# Antibody substitutions at a loop surface of pseudoazurin

A proline beside a histidine marks the site on pseudoazurin, an alphaproteobacterial blue copper protein, that this antibody Fv is modelled to recognize. Structures and binding outcomes alike come from computation, and none is measured.

Target: MSHPITRRTALVTVAASALLAALPRQTLAATTHEIQMLNQHPDDRKLKMVFYPRIVVAEPGDTISFVATDKGHNSQSVDGMAPEGAEGWKGKINAAVEVTLDKPGFYGFQCAPHAAMGMVGLVIVKGEGMMDNLDAAKAVKQRGKAEGAWNDIWAEFEGMDLGA

Starting Fv: VH: QVQLQESGPGLVKPSQTLSLTCSFSGFSLEDDPKSVGWIRQPSGKGLEWLAHIDWDDDKYYNPSLKSRLTISKDTSKNQVSLKITSVTAADTAVYFCARGIYNFGPDGDWGQGTLVTVSS VL: DIQMTQSTSSLSASVGDRVTITCRASQDIEGFVSWYQQKPGKAVKLLIYYADALESGVPSRFSGSGSGTDYTLTISSLQQEDFATYFCLQTYSTPLTFGQGTKLEIK

Modelled complex:
């Protein structure tokens, strides 16, 4: 079932709205979040093969734009790290990827050739039911330096105040 | 532009140590997530990976030759060196150095190769 | 160690032919295969990495495919300059291992 828009759902809109009396409730403008695929972290030269940023907090209906900034990377879903029923993605090496995420929850992603080096990241889509897949996402087995990278990501999430 | 060039002795006597140097430009093993490795090819035969060294100083050796191989880098000179001890005629080959990206092996940037002959 | 087998050591073909060269790994290597071209007196050239990614500057007549244990290099329309020996390499784990090579001879 793929009906990504609700015509009657009220979302907050941009400031250009002037006349409201006969209009439906306005919707929030969807946001595009850019994630770069890099050989080196821009703020720490010792961190190699990274997504930047590696954690993105989003709203339902937002788009994640993976930019193929450096050669040799892709973006793909981590098996078992998605809300039930969410579609995954698997970009080719050197390809940009855009995905629109509608279901609240935790979406893990990785660069396939560099995942064992710790090239991983997380999108957190806020909303009702977002915690439903947390335990399953945290239980996914990881290899090499990915295990430590995920431990750091989960620790960073635990320090966030998302208002949930 | 990336360039790599091998240098070596040409002729080595059996039981001696073979020393090879790869000099490169257009990238750095200090800041770039690259590797430099050594591959050899005996005349009329296939390619054999010998060793590589990563930007973070991790070293990898072909276990069939591991006790005889030493790879090292000098990042300030953009050089990677390979030593092979106790050489025999079986070590006669063209020796290549090549840049690599971790998990992909040698990329498109190889040296032209240098012939080393082991002969008494 | 992972063995890479190129079952064809020599292959003859004509200019314009479609040529397929295969490589079989002794285990699943998850797409960690590269393809190289070697000509006498010339530097070795990377053609394909990570199974199907075309190296910059390589003509589009070259392509790679495969998964698991079975991988292929295809030349869609053979050219005179494609006379060479072709090697696959697995990069899944050390020791890195090459296939034995396939010498492509143009009739």
């Amino acid at each position: 079932m793929s009906h990504p828009i609700t015509r009657r759902t009220a979302l907050v809109t941009v400031a250009a709205s002037a006349l409201l009396a006969a209009l439906p409730r306005q919707t929030l403008a969807a946001t595009t979040h850019e994630i770069q695929m890099l050989n080196q972290h821009p703020d720490d030269r010792k961190l190699k093969m990274v997504f930047y940023p590696r954690i993105v907090v989003a709203e339902p209906g937002d788009t994640i734009s993976f930019v193929a900034t450096d050669k040799g990377h892709n973006s793909q879903s981590v098996d078992g790290m998605a809300p039930e029923g969410a579609e995954g993605w698997k970009g080719k090496i050197n390809a940009a990827v855009e995905v629109t995420l509608d279901k609240p929850g935790f979406y893990g992603f990785q660069c396939a050739p560099h995942a064992a080096m710790g090239m991983v990241g997380l999108v957190i889509v806020k909303g009702e039911g977002m915690m439903d897949n947390l335990d399953a996402a945290k239980a996914v087995k990881q290899r090499g330096k990915a295990e430590g990278a995920w431990n750091d990501i989960w620790a960073e999430f635990e320090g966030m105040d998302l208002g949930a | 532009q990336v360039q790599l060039q091998e240098s070596g002795p040409g002729l080595v006597k059996p039981s001696q140590t073979l020393s090879l140097t790869c000099s490169f430009s257009g990238f750095s093993l200090e800041d770039d997530p690259k590797s430099v490795g050594w591959i050899r090819q005996p005349s009329g035969k296939g390619l054999e990976w010998l060793a590589h060294i990563d930007w973070d100083d991790d070293k990898y050796y072909n276990p069939s030759l591991k006790s005889r191989l030493t790879i090292s880098k000098d990042t300030s000179k953009n050089q990677v060196s390979l030593k092979i001890t106790s050489v025999t005629a079986a070590d006669t080959a063209v020796y290549f150095c090549a840049r690599g990206i971790y998990n992909f092996g040698p990329d498109g940037d190889w040296g032209q190769g240098t012939l080393v002959t082991v002969s008494s | 160690d992972i063995q890479m087998t190129q079952s064809t050591s020599s292959l003859s073909a004509s200019v314009g032919d479609r040529v397929t060269i295969t490589c079989r790994a002794s285990q699943d290597i998850e797409g960690f295969v590269s393809w190289y071209q070697q000509k006498p007196g010339k530097a070795v050239k990377l053609l394909i990495y990570y199974a199907d990614a075309l190296e910059s500057g390589v003509p589009s007549r070259f392509s790679g495919s495969g998964s698991g244990t079975d991988y292929t290099l295809t030349i869609s329309s053979l050219q005179q300059e494609d006379f060479a020996t072709y090697f696959c390499l697995q990069t899944y784990s050390t020791p890195l291992t090459f296939g034995q090579g396939t010498k492509l001879e143009i009739k």

H: and L: denote the heavy and light chains, each numbered sequentially; unprefixed residues belong to the target. Each step is compared with the parent, the best design so far.

Initially, H:Phe104, L:Phe32 and L:Tyr50 surround Pro113. H:Trp55 rests against Lys48, while L:Glu30 and L:Glu55 pair with Arg143 and Lys71.

## Step 1: H:Ile101Leu + L:Ala53Arg

H:Ile101Leu + L:Ala53Arg appears detrimental to predicted binding. In the parent, H:Ile101 has no steady contact and L:Ala53, in CDR-L2, touches Ile93. Arginine may suit that nonpolar neighbour poorly, but the variant cannot be placed reliably.

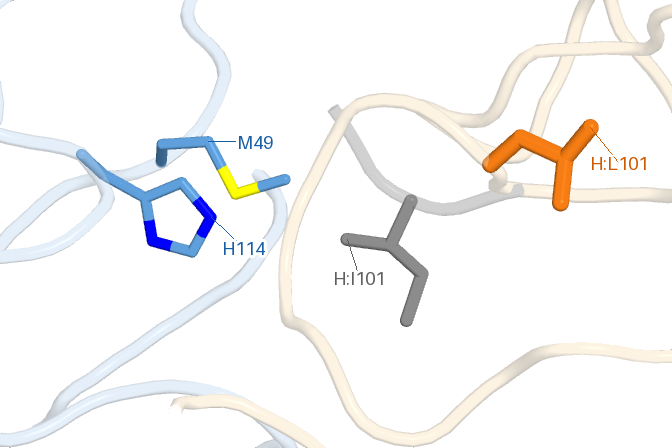
H:Ile101Leu on the parent's pose near Met49 and His114, with the old side chain gray, the new orange and target residues blue. Dashes in these pictures mark polar contacts in a single prediction; only those that persist from model to model count as bonds in the text.

## Step 2: H:Asp31Asn + H:Pro33Arg + H:Phe104Glu

The H:Asp31Asn + H:Pro33Arg + H:Phe104Glu mutant looks like a step backward in modelled binding, and its pose is uncertain. H:Asp31 grazes Gln40 and Arg45, H:Pro33 meets Asn39, and H:Phe104 covers Gly72, Pro113 and His114. Putting charges at those last two packing positions may be costly.

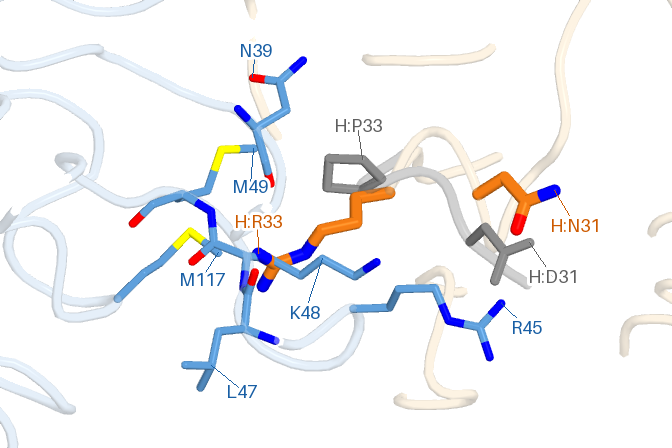
H:Pro33Arg and H:Asp31Asn on the parent's pose near Asn39, Arg45 and Lys48.

## Step 3: H:Asp32Glu + H:Phe104Ala

The H:Asp32Glu + H:Phe104Ala variant is predicted to bind less avidly than the parent. H:Asp32 has no regular partner, while alanine removes the CDR-H3 ring lying against Pro113 and His114. No dependable pose emerges, and neither substitution is isolated.

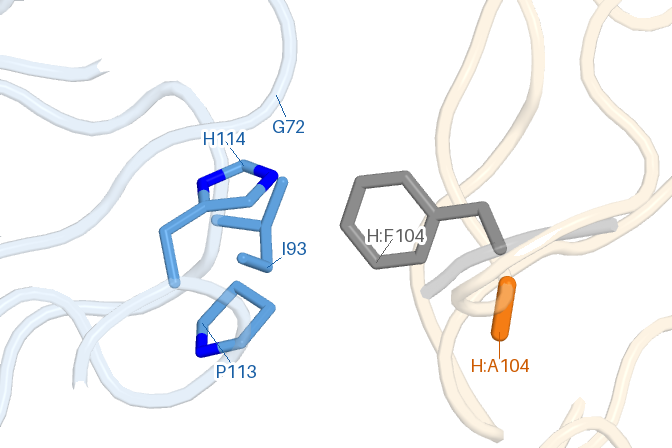
H:Phe104Ala on the parent's pose near Gly72, Pro113 and His114.

## Step 4: H:Asn103Val + L:Glu30Tyr + L:Tyr50Met

Relative to the parent, H:Asn103Val + L:Glu30Tyr + L:Tyr50Met is predicted to disfavor complex formation. The original residues respectively hydrogen-bond to the Pro113 backbone, pair with Arg143, and lie across Ile93 and Pro113. Any of these could matter, as the variant's pose is unresolved. The starting design remains the parent.

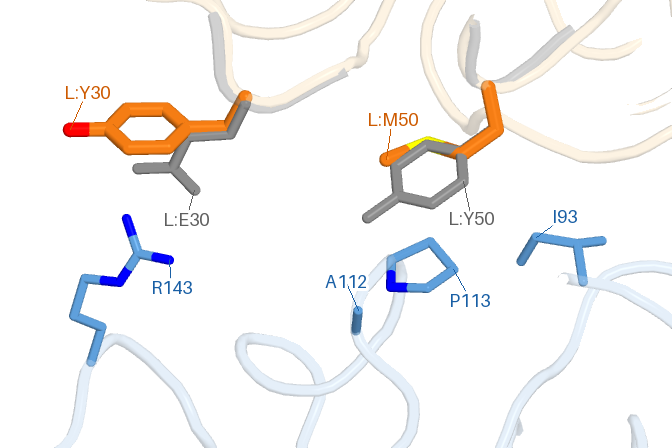
L:Tyr50Met and L:Glu30Tyr on the parent's pose near Ile93, Pro113 and Arg143.

## Step 5: L:Phe32His + L:Thr91Asp

L:Phe32His + L:Thr91Asp appears strongly beneficial to predicted binding and becomes the parent. Histidine keeps a smaller, more polar CDR-L1 ring against Pro113, and L:91 makes no steady contact as either residue.

H:Asn103 trades its Pro113 hydrogen bond for packing against Met117, H:Tyr102 leaves Met117, and H:Phe104 leaves Gly72. These shifts do not readily explain so large a gain.

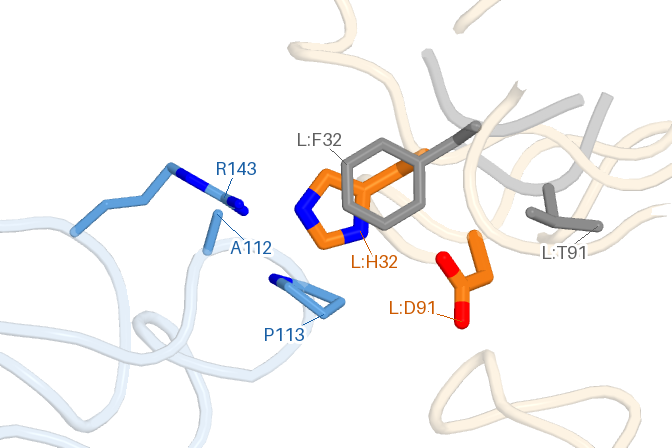
L:Phe32His and L:Thr91Asp near Ala112, Pro113 and Arg143.

## Step 6: H:Trp55Met + H:Asp107Asn

The H:Trp55Met + H:Asp107Asn mutant looks like a setback for modelled binding. Methionine retains the CDR-H2 contact with Lys48, but neutral asparagine loses the salt bridge from H:Asp107 to Lys71, a plausible cause. The pose shifts, and H:Tyr102 returns to Met117.

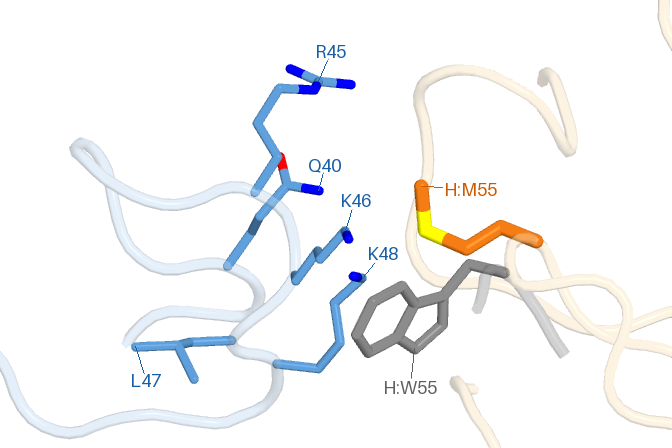
H:Trp55Met near Lys46, Leu47 and Lys48.

## Step 7: H:Asn103Glu + L:Tyr92Gln

The H:Asn103Glu + L:Tyr92Gln variant is expected to bind less tightly than the parent. H:103 still meets Met117, now with a charge beside that nonpolar side chain. In CDR-L3, L:Tyr92 packs against Arg143 and forms a backbone hydrogen bond with it, whereas glutamine only brushes it.

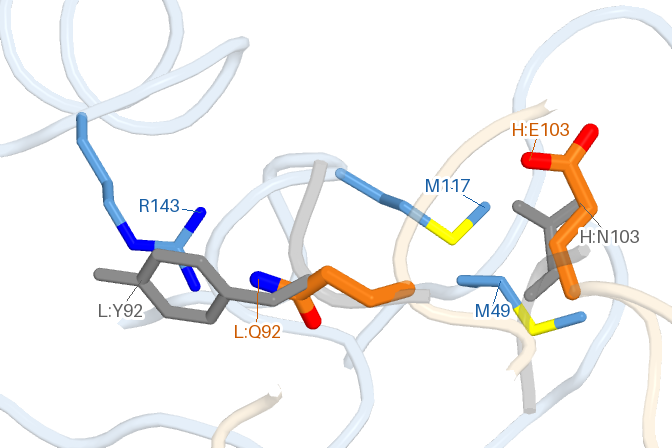
H:Asn103Glu and L:Tyr92Gln near Met49, Met117 and Arg143.

## Step 8: H:Trp55Met + H:Gly108Asp + L:Thr94Ser

Relative to the parent, H:Trp55Met + H:Gly108Asp + L:Thr94Ser is predicted to favor complex formation, and all three are carried forward. Methionine again lies against Lys48; the other positions lack steady contacts before and after. H:Pro33 gains Gln40 and L:Tyr49 gains Gly72, while H:Asn103 releases Met117.

Methionine is evidently tolerated, which points to H:Asp107Asn as the likelier liability in step 6.

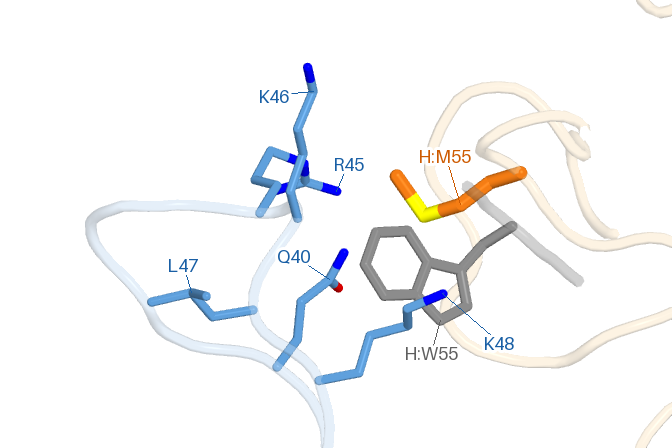
H:Trp55Met beside Gln40, Lys46 and Lys48.

## Step 9: H:Phe104Ser + L:Ala53Pro

H:Phe104Ser + L:Ala53Pro appears beneficial to computed binding and becomes the parent. H:Phe104, by now packing against Met117 with a backbone hydrogen bond to His114, gives way to a serine touching Pro113. L:Pro53 keeps the Ile93 contact and may stiffen its loop, while L:Tyr49 withdraws from Gly72 and Ile93.

A large side chain at H:104 thus seems dispensable here, so lost bulk may not explain step 3.

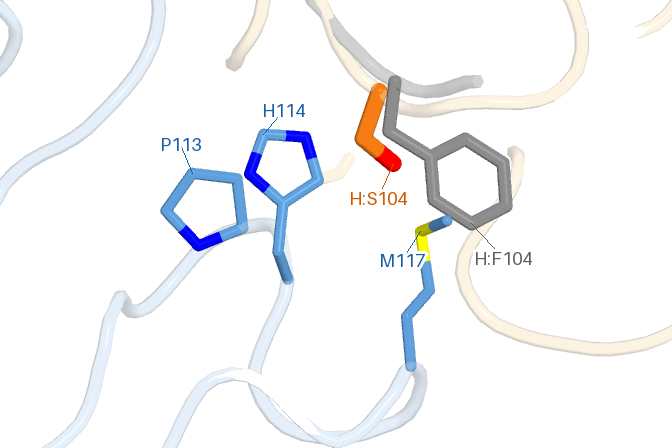
H:Phe104Ser near Pro113, His114 and Met117.

## Step 10: H:Pro106Ala + L:Tyr49Phe + L:Tyr92Arg

The H:Pro106Ala + L:Tyr49Phe + L:Tyr92Arg mutant looks like a large step backward in predicted binding. H:Pro106 sits against Lys71 and Gly72, whereas alanine only skims Lys71. Without its hydroxyl, framework residue L:49 exchanges a hydrogen bond to Asn94 for packing against Gly72 and Ile93. L:Arg92 still meets Arg143, but loses the backbone hydrogen bond and brings like charges together.

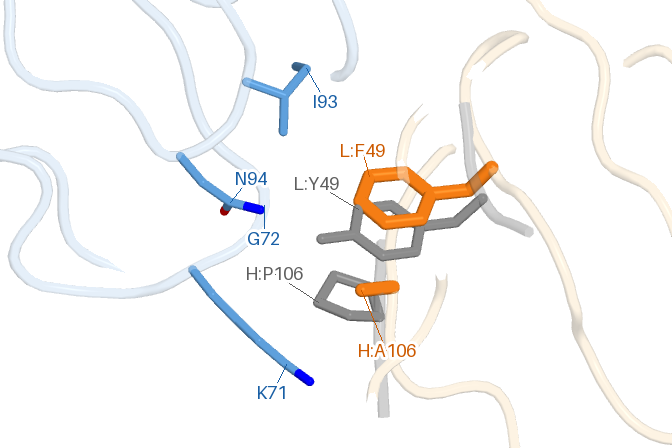
L:Tyr49Phe and H:Pro106Ala near Lys71, Gly72, Ile93 and Asn94.

## Step 11: H:Ser104Gly + H:Pro106Met + H:Asp107Asn

The H:Ser104Gly + H:Pro106Met + H:Asp107Asn variant is predicted to bind far less avidly than the parent and has no reliable pose. It alters the residues that meet Pro113, Gly72 and Lys71, again removing the Lys71 salt-bridge partner. Adding glycine and removing proline may also loosen CDR-H3.

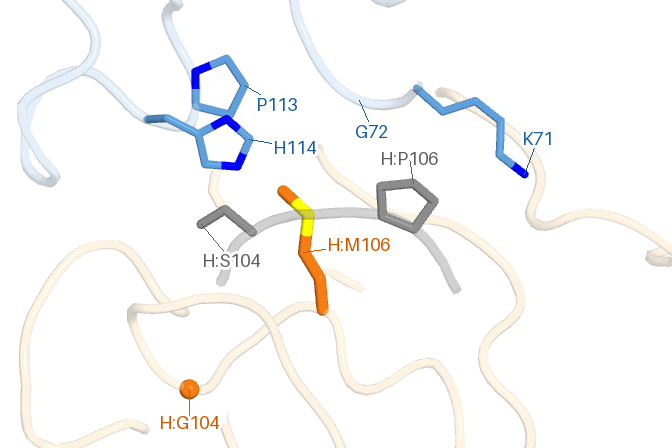
H:Pro106Met and H:Ser104Gly on the parent's pose near Lys71, Gly72 and Pro113.

## Step 12: L:His32Tyr + L:Ser56Lys

Relative to the parent, L:His32Tyr + L:Ser56Lys strongly disfavors complex formation in the prediction. Tyrosine may crowd Pro113 where histidine fits, and lysine may repel Lys71, which L:Ser56 lightly touches. With the pose undetermined, both remain inferences.

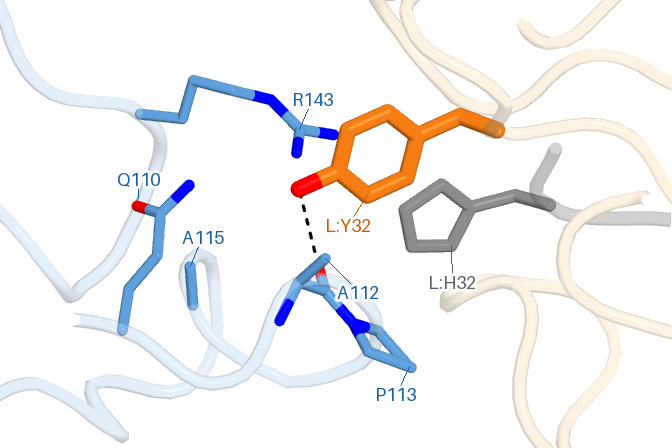
L:His32Tyr on the parent's pose near Ala112, Pro113 and Arg143.

## Step 13: H:Pro33Leu + L:Tyr92Val

H:Pro33Leu + L:Tyr92Val appears detrimental to modelled binding. In CDR-H1, proline meets Asn39, Gln40 and Lys48, but leucine keeps only Lys48. Valine gives up Arg143, and the H:Asp54 salt bridge to Lys48 breaks. A new backbone hydrogen bond between H:Glu30 and Arg45 and a salt bridge between L:Glu30 and Arg143 apparently fail to compensate.

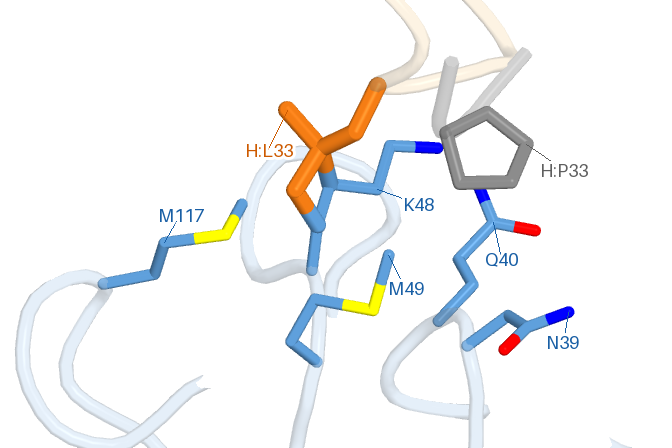
H:Pro33Leu near Asn39, Gln40 and Lys48.

## Step 14: H:Asp54Thr + L:Tyr50Gly

The H:Asp54Thr + L:Tyr50Gly mutant looks like a major setback for predicted binding, with no trustworthy pose. Threonine lacks the charge that pairs with Lys48, and glycine removes the ring spanning Ile93, Ala112 and Pro113. Either loss could be responsible.

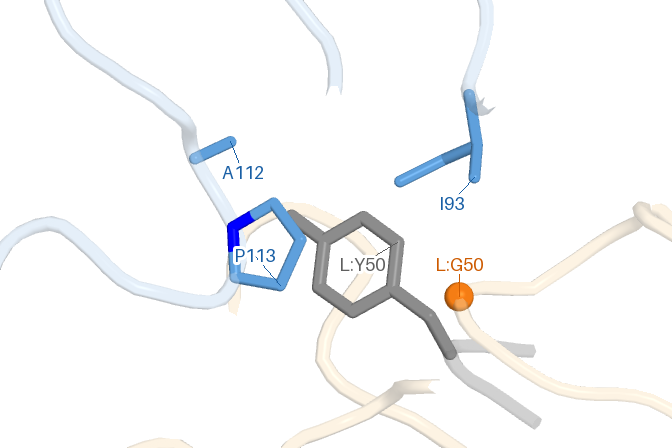
L:Tyr50Gly on the parent's pose near Ile93, Ala112 and Pro113.

## Step 15: H:Pro33Ser + L:His32Phe + L:Pro53Val

The H:Pro33Ser + L:His32Phe + L:Pro53Val variant is expected to bind less well than the parent. L:Phe32 and L:Val53 preserve the contacts with Pro113 and Ile93, and L:Glu30 pairs with Arg143. H:Ser33 keeps Asn39 but loses Gln40 and Lys48, suggesting, with step 13, that proline fits this spot better.

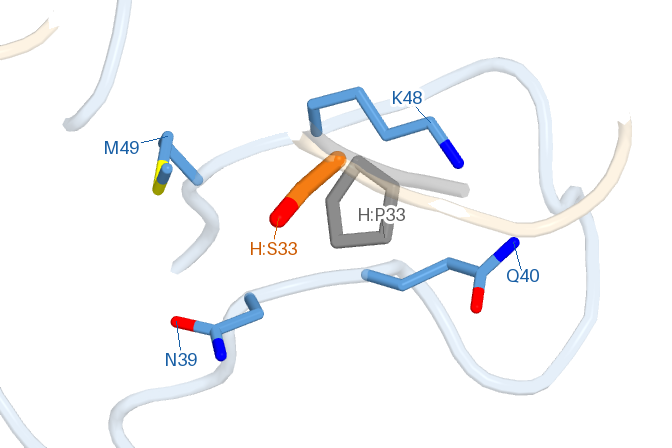
H:Pro33Ser near Asn39, Gln40 and Lys48.

## Step 16: H:Asp54Phe + H:Asp58Asn

Relative to the parent, H:Asp54Phe + H:Asp58Asn is predicted to strongly disfavor complex formation. H:58 stays marginal to Lys145, but phenylalanine forfeits the Lys48 salt bridge. H:Asp31 and H:Pro33 also lose Gln40, and H:Met55 loses Lys46, although H:Tyr102 regains Met117. The aspartate at H:54 may therefore help seat this whole region.

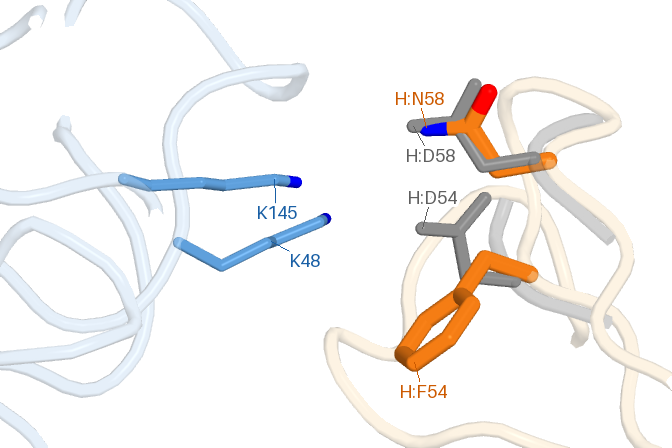
H:Asp54Phe and H:Asp58Asn near Lys48 and Lys145.

## Final design

The best design is that of step 9, with a confidently modelled interface and far better predicted binding than the start. It carries H:Trp55Met + H:Phe104Ser + H:Gly108Asp + L:Phe32His + L:Ala53Pro + L:Thr91Asp + L:Thr94Ser.

Final Fv: VH: QVQLQESGPGLVKPSQTLSLTCSFSGFSLEDDPKSVGWIRQPSGKGLEWLAHIDMDDDKYYNPSLKSRLTISKDTSKNQVSLKITSVTAADTAVYFCARGIYNSGPDDDWGQGTLVTVSS VL: DIQMTQSTSSLSASVGDRVTITCRASQDIEGHVSWYQQKPGKAVKLLIYYADPLESGVPSRFSGSGSGTDYTLTISSLQQEDFATYFCLQDYSSPLTFGQGTKLEIK

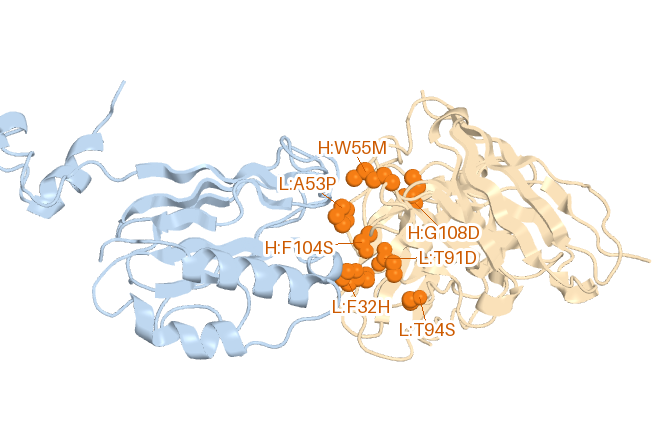
The final complex, with the target pale blue, the binder pale orange and substituted side chains as orange spheres.

## What the predictions favor

No substitution is tested alone, so individual preferences are inferred. Around Pro113 and Ile93, the predictions favor the rings of L:His32 and L:Tyr50, with compact H:Ser104 and L:Pro53 alongside and a backbone hydrogen bond from H:Asn103 to His114.

The basic rim suits acidic partners: H:Asp54 for Lys48, H:Asp107 for Lys71 and H:Asp31 for Arg45. Packing comes from H:Pro33 at Asn39, Gln40 and Lys48, H:Met55 along Lys46 and Lys48, and H:Pro106 at Lys71 and Gly72. Tyrosine is favored at L:92 against Arg143 and at L:49 for its hydrogen bond to Asn94.

The predictions argue against neutralizing H:Asp54 or H:Asp107, placing positive charge near Lys71 or Arg143, and replacing the interface prolines or tyrosines.